# Shaping a minibinder against a YdhG-like protein

The target was a YdhG-like domain-containing protein from Pseudoalteromonas: MTSISEQVIGTYPYAAQEKIKSLRSLVEQVATEQGFGEVKEEVKWGELSFTVKTGSPFRVAWKAKSPESYNLYFHCQTKLVDTFKVLFGKELQFEGNRAIVLKLEEHIPTKILYRCISIAMNYKNLKHLPLLGQ

The starting design was a 79-residue helical minibinder: SGEEALRKFQEELEYEAVELIDVIQDAIKDNQENPRLVRKLKRLLRMLKRMARRYHEKGILIDEDRLQAAQREYDSLVQ

Predicted starting complex, target first:
């Protein structure tokens, strides 16, 4: 059986499908290990979106215009990407104030993304703190 | 209170509208070689920006059905 999420992922090149499946697993791992509860996974605007009660939603997608990359998107009005630039500006690539850019050819930077996802999943509790409490 | 619940619901609708605005702006940049699509995306963008601005500046409540229709229109345009 294929969910709407699986249908969207299935439209991507195989390498992107594998990366996004790995990100899905990482998202579930963070929620479980940090105690954020159930992850609501849905398709929003053709992109896979993840939400937990305490966090800000974030999305992942591959875009044909940039076929070598896939992106992890965050709401542009949050402090999330600004904070990630301070913490990981030497390790991650970004697009504007809205995305982490990941290359299909490279290994997923699992430890760094674990932290980014954890911060996003806790955003409602962190948003009033300098650097989101980091 | 019921007033606080309505305010929080409206804030979430504004948040979603702003997120879709950002998505549409990116789609416009990605599709410059398709002027028909870009025109449709720009119309949708203008409507959403007006919706968010009227809420923020004048307190005119965001119509959830209108926002959902805009989300479906976006999906139809870029599928």
């Amino acid at each position: 059986m294929t969910s709407i999420s699986e249908q969207v992922i299935g439209t991507y090149p195989y390498a992107a499908q594998e990366k996004i499946k790995s990100l899905r697993s990482l998202v579930e791992q963070v929620a479980t290990e940090q105690g954020f509860g159930e992850v609501k996974e849905e398709v929003k605007w053709g992109e896979l979106s993840f939400t937990v009660k305490t966090g800000s939603p974030f999305r992942v997608a591959w875009k044909a215009k940039s076929p070598e990359s896939y992106n992890l998107y965050f709401h542009c009005q949050t402090k999330l990407v600004d904070t990630f630039k301070v913490l990981f500006g030497k390790e991650l690539q970004f697009e504007g104030n809205r995305a982490i850019v990941l290359k299909l050819e490279e290994h997923i930077p699992t430890k760094i993304l674990y932290r980014c996802i954890s911060i996003a999943m806790n955003y409602k509790n962190l948003k009033h703190l300098p650097l989101l409490g980091q | 209170s019921g007033e606080e619940a309505l305010r929080k619901f409206q804030e979430e609708l504004e948040y979603e509208a702003v997120e879709l605005i950002d998505v549409i702006q990116d789609a416009i940049k990605d599709n410059q070689e398709n002027p028909r699509l870009v025109r449709k995306l720009k119309r949708l963008l203008r409507m959403l920006k007006r919706m968010a601005r009227r809420y923020h500046e004048k307190g005119i409540l965001i119509d959830e059905d209108r926002l959902q229709a805009a989300q479906r229109e976006y999906d139809s345009l870029v599928q």

The site combined target strands, carrying Lys44, Arg59 and Arg98, with loops carrying Trp45, Pro57, His75 and Gln77. Binder helix 1 ran across it, pairing acidic side chains with the three basic ones, while helix 3 rested against target Trp45.

All structures and binding outcomes here were predicted by computation, and none came from an assay. Each mutant was built from and compared with the reference, the best design up to that point, and every mutation was in the binder.

## Helix 1 against target Trp45 and His75

With p.Leu20Tyr and p.Asp22Tyr, predicted affinity fell. Binder Leu20 had leaned on target Trp45, and binder Asp22 on target Cys76 and Arg98. Two aromatic rings may have crowded this face of the helix, but the mutant could not be placed reliably enough to tell.

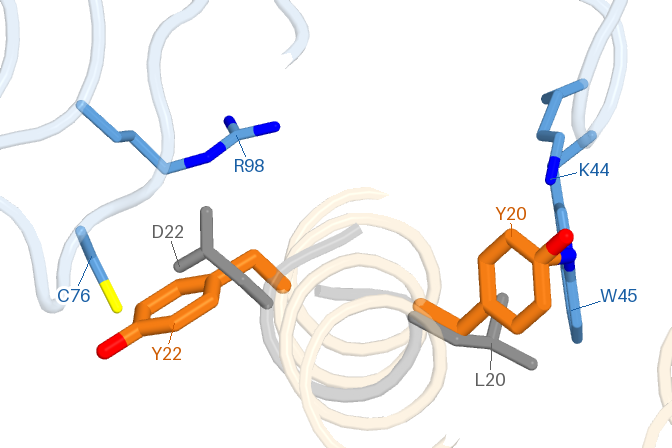
Mutations p.Leu20Tyr and p.Asp22Tyr near target Trp45, Cys76 and Arg98, with old side chains gray, new ones orange and target residues blue. Each close-up shows one of several predicted models, with close polar atoms joined by dashes; the description keeps to bonds found in a majority of the models.

Combining p.Tyr15Glu with p.Tyr74Trp made predicted affinity fall sharply. Binder Tyr15 had hydrogen-bonded to target Ser56 and met target His75 through packing and a backbone hydrogen bond. On helix 3, Tyr74 had lain against target Trp45. No dependable complex emerged, so the effects of the new charge and the larger ring remained unresolved.

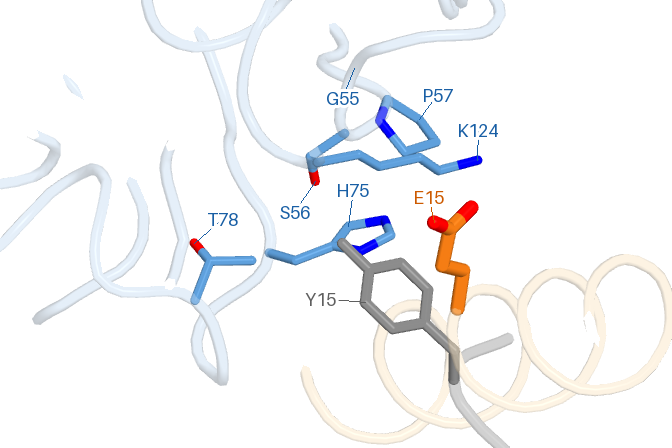
Mutation p.Tyr15Glu with target Ser56, Pro57 and His75.

Predicted affinity also fell steeply for p.Tyr15Ile with p.Asp75Val, leaving the starting design as the reference. Isoleucine lacked the hydroxyl of binder Tyr15, while Asp75, on helix 3, had only grazed target Trp45 and Gly46. The mutant's binding geometry was too uncertain to explain the fall.

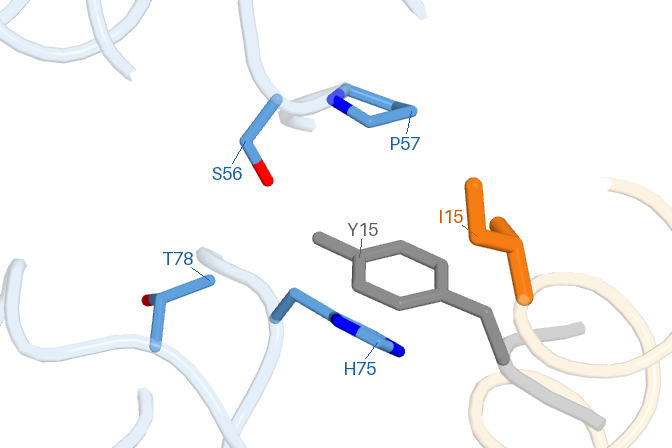
Mutation p.Tyr15Ile beside target Ser56, Pro57 and His75.

When p.Tyr15Ile came with p.Leu20Gly, predicted affinity rose sharply, and this mutant became the reference. Binder Ile15 gave up the tyrosine's hydrogen bonds and packed against target Pro57 and His75. Binder Gly20 hardly reached target Trp45, but binder Glu16 gained a backbone hydrogen bond to that tryptophan and packed against target Lys44. Binder Asp22 formed a salt bridge with target Arg59, while binder Glu19 lost its bridge to target Lys44.

Glycine usually destabilizes a helix, but here removing the leucine may have let helix 1 settle closer to the target. Since Ile15 had appeared in both a large fall and a large rise, it could not explain the gain by itself.

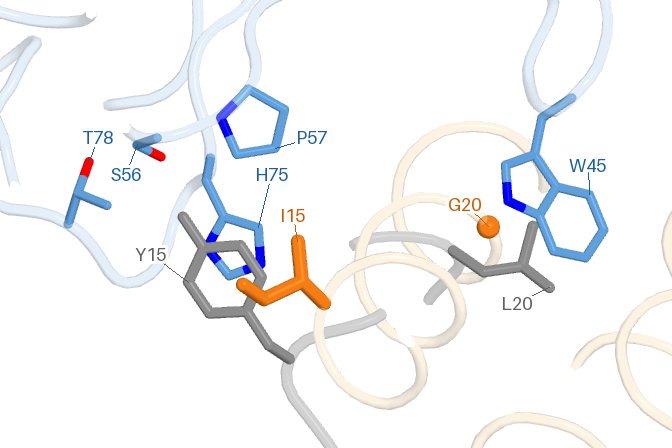
Mutations p.Tyr15Ile and p.Leu20Gly with target Trp45, Pro57 and His75.

The pair p.Gly20Ser and p.Val23Asp brought a large fall in predicted affinity. Binder Val23 had offered target Trp45 a nonpolar surface, one helical turn from Gly20. There was no trustworthy model of the complex, but burying a carboxylate against an aromatic ring is generally costly, and serine may have filled space that glycine left free.

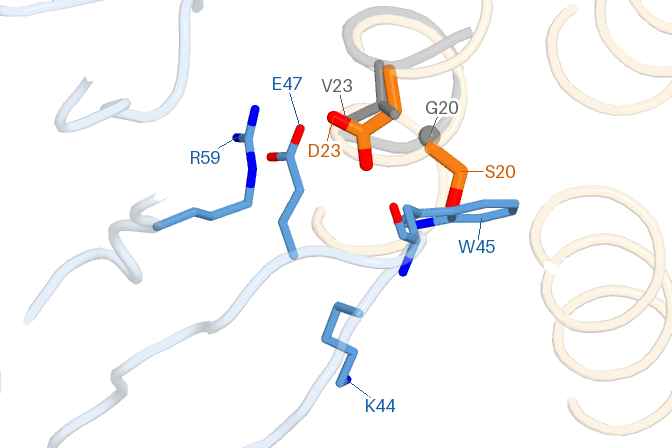
Mutations p.Gly20Ser and p.Val23Asp laid onto the reference pose, with target Trp45, Glu47 and Arg59.

For p.Ile15Leu with p.Gln71Trp, predicted affinity fell a long way. Binder Leu15 still met target Pro57 but no longer His75. On helix 3, Trp71 stayed against target Trp45 but lost the glutamine's hydrogen bond to that residue's backbone, along with its packing on target Lys44. Salt bridges also changed along helix 1, suggesting that the new shapes had shifted the binder.

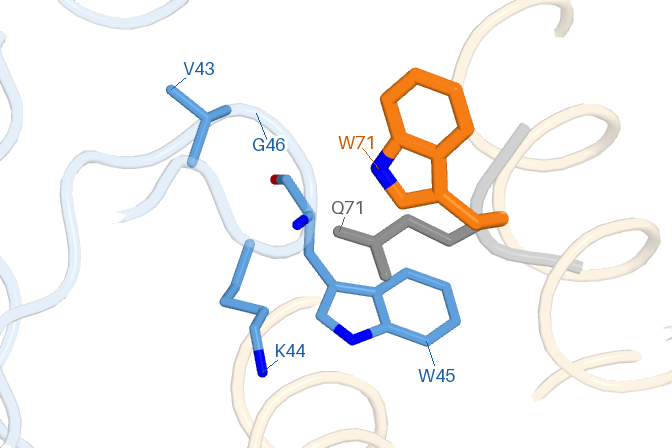
Mutation p.Gln71Trp beside target Lys44, Trp45 and Gly46.

## Around target Lys44, Arg59 and Arg98

Predicted affinity fell heavily with p.Glu16Gln and p.Glu19Arg. Binder Glu16 had formed a salt bridge with target Lys44, and binder Glu19 had sat loosely near target Arg59. The mutant had no reliable placement, but neutralizing one acid and reversing the charge of another probably suited this basic surface poorly.

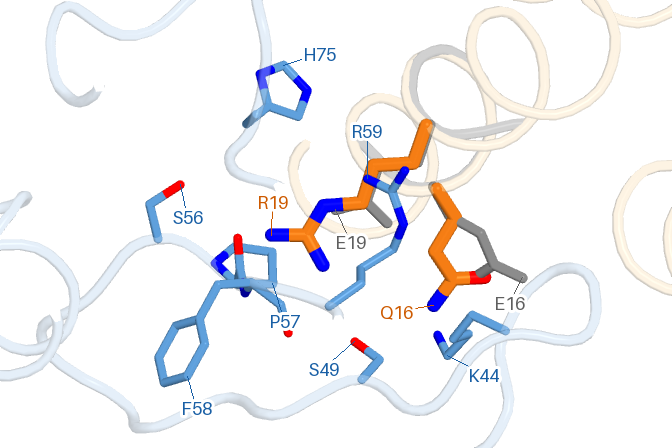
Mutations p.Glu16Gln and p.Glu19Arg laid onto the reference pose, with target Lys44, Arg59 and His75.

After p.Glu16Asp and p.Leu48Ser, predicted affinity was about unchanged, and the reference stayed. The shorter binder Asp16 kept the salt bridge to target Lys44 and the backbone hydrogen bond to target Trp45. On helix 2, Ser48 largely withdrew from that tryptophan, while binder Ile24 came into contact with it, perhaps in compensation.

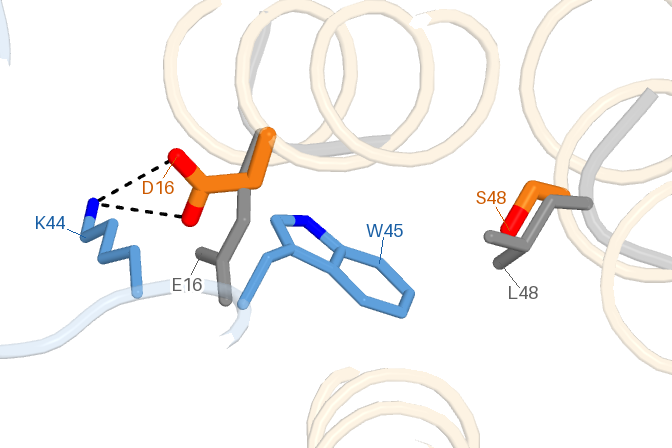
Mutations p.Glu16Asp and p.Leu48Ser with target Lys44 and Trp45.

With p.Glu14Asp and p.His56Lys, predicted affinity rose, and both mutations were carried forward. Binder Asp14 only brushed target Gln77, and position 56, on helix 2, made no lasting contact before or after. Binder Glu19 took over the salt bridge to target Arg59 from binder Asp22, while bridges to target Arg98 and Lys63 were lost. These contacts did not clearly explain the rise.

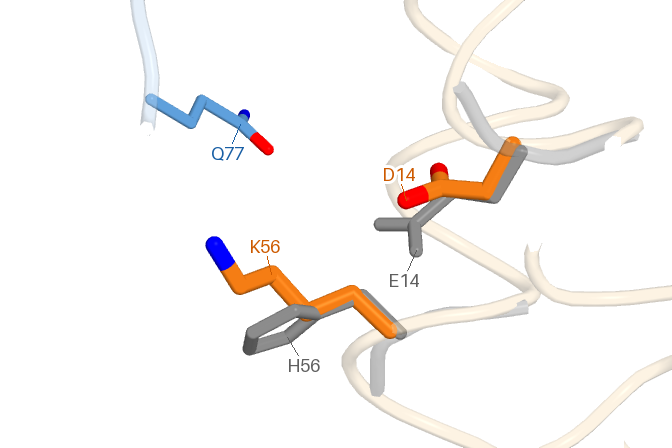
Mutations p.Glu14Asp and p.His56Lys, shown with target Gln77.

Introducing p.Val18Leu and p.Asp26Trp made predicted affinity fall sharply. Binder Val18 had touched both target His75 and Gln77, whereas leucine kept only the histidine. Binder Trp26 lay against target Glu95 and Arg98 but could not replace the aspartate's salt bridge to that arginine. Binder Asp22 regained its bridges as Glu19 lost its own. Either mutation could have disturbed the fit.

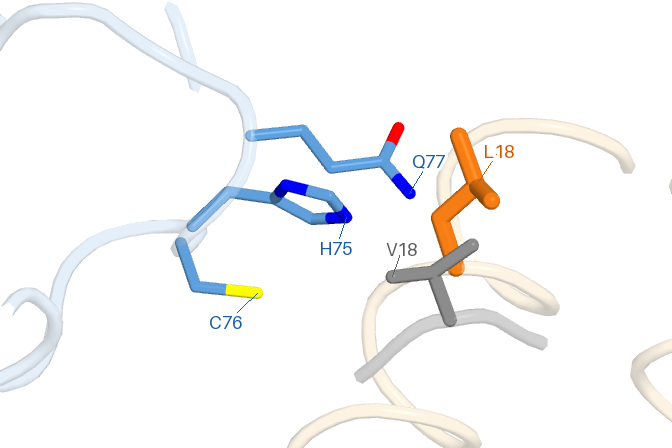
Mutation p.Val18Leu beside target His75, Cys76 and Gln77.

For p.Asp26Gln with p.Asp75Val, predicted affinity rose, giving a new reference. Binder Gln26 packed against target Arg98 in place of a salt bridge, and binder Val75 remained at the fringe of the site. Binder Ile15 gained a backbone hydrogen bond to target His75, binder Glu19 settled against the same histidine, and binder Asp22 paired with target Arg59. Better seating of helix 1 may have accounted for the rise. Val75 had earlier been part of a steep fall, a warning against judging a mutation from one pairing.

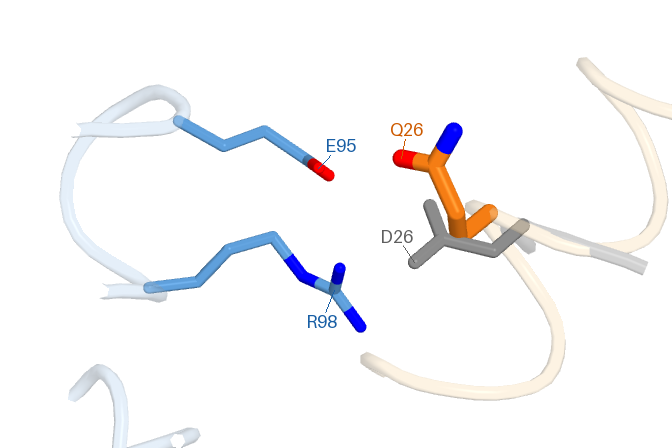
Mutation p.Asp26Gln with target Glu95 and Arg98.

## Where helices 1 and 3 flank target Trp45

Predicted affinity held roughly steady with p.Glu19Ala and p.Ala70Gly, and neither was kept. Binder Ala19 lost the salt bridge to target Arg59 and the packing on target His75, while binder Gly70 scarcely reached target Trp45. The lost bridge therefore seemed dispensable, possibly because binder Asp22 also paired with that arginine.

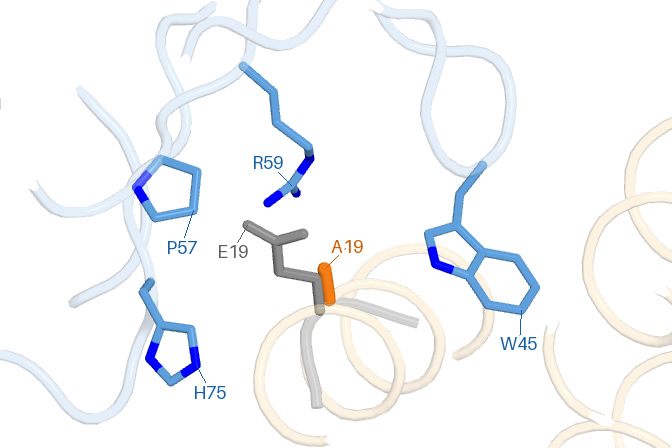
Mutation p.Glu19Ala among target Trp45, Pro57, Arg59 and His75.

The mutant carrying p.Glu16Thr and p.Gly20Tyr showed a large fall in predicted affinity. It removed the acid facing target Lys44 and put a bulky ring where glycine had adjoined target Trp45. No convincing complex was obtained, but crowding would fit the pattern at binder position 20, where every mutant with tyrosine or serine fared worse, though always with a second mutation.

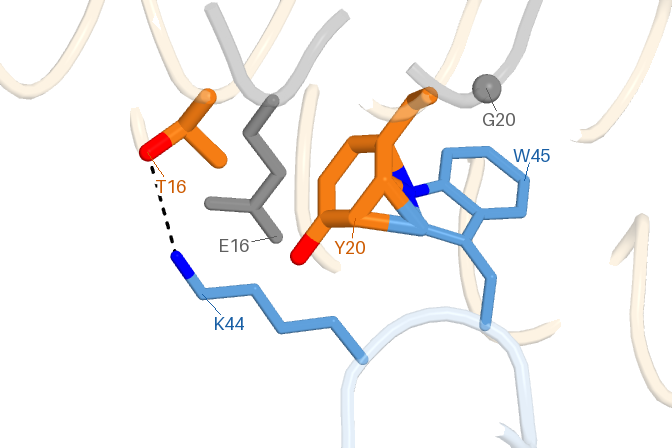
Mutations p.Glu16Thr and p.Gly20Tyr beside target Lys44 and Trp45.

Together, p.Gln26Phe and p.Gln71Asn left predicted affinity much the same, so the reference stood. Binder Phe26 lay against target Arg98 as glutamine had. Binder Asn71 still touched target Trp45 but lost the hydrogen bond to its backbone, while binder Glu16 added packing on that tryptophan. That hydrogen bond was apparently not essential.

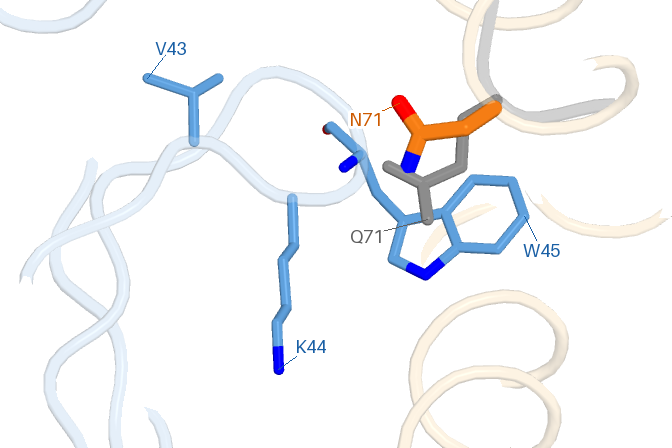
Mutation p.Gln71Asn with target Val43, Lys44 and Trp45.

Predicted affinity fell steeply with p.Glu19Met and p.Gln71Ser. The original side chains had engaged target Arg59, His75 and Trp45, and their replacements could not be positioned with confidence. Since earlier mutants had shed the same salt bridge and hydrogen bond separately at little cost, the cause may have been side-chain fit or the loss of both at once.

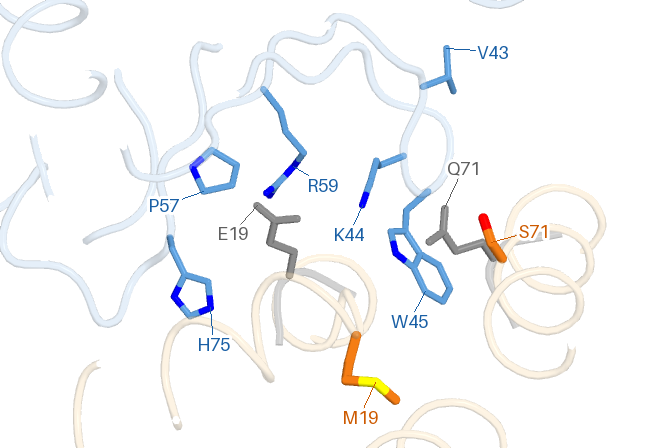
Mutations p.Glu19Met and p.Gln71Ser with target Trp45, Arg59 and His75.

With p.Glu19Asn and p.Gln71Tyr, predicted affinity again fell far below the reference. Binder Asn19 touched target Arg59 without a charge to pair with it. Binder Tyr71 packed against target Lys44 and Trp45 without the glutamine's hydrogen bond, and binder Ile15 lost its backbone hydrogen bond to target His75. As with Trp71, a large ring may have displaced the binder, although neither mutation was tested alone.

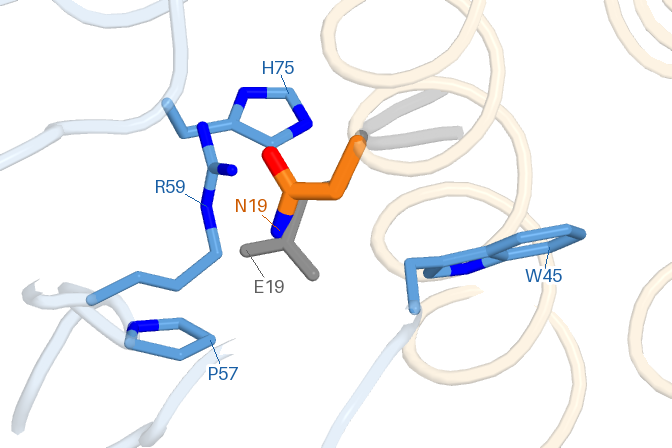
Mutation p.Glu19Asn near target Pro57, Arg59 and His75.

## The whole interface

The best design carried p.Glu14Asp, p.Tyr15Ile, p.Leu20Gly, p.Asp26Gln, p.His56Lys and p.Asp75Val, and its predicted affinity was far above that of the start.

Its sequence was: SGEEALRKFQEELDIEAVEGIDVIQQAIKDNQENPRLVRKLKRLLRMLKRMARRYKEKGILIDEDRLQAAQREYVSLVQ

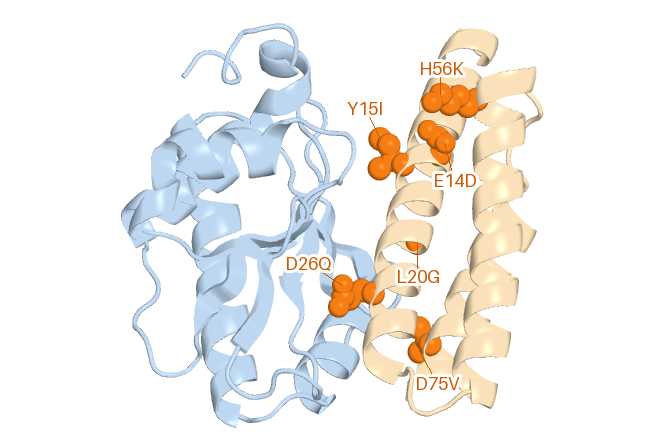
The final complex, with the target pale blue, the binder pale orange and side chains that differ from the start as orange spheres.

The predictions favored a binder that surrounded target Trp45 with Val23, Leu48, Leu67, Ala70, Gln71 and Tyr74, while leaving room at position 20 with glycine. At binder position 71 they favored an amide, glutamine or asparagine. The compact, branched binder Ile15 and Val18 suited the patch formed by target Pro57, His75 and Gln77.

They also favored acids facing the basic strands: glutamate or aspartate at binder position 16 for target Lys44, and binder Asp22 for target Arg59 and Arg98, supported by the more replaceable Glu19. Binder position 26 did not need a charge.

As far as paired mutations could show, the changes to avoid were added bulk at binder position 20, large rings at 71, a charge at 23, leucine at 15 or 18, and loss of the acid at 16.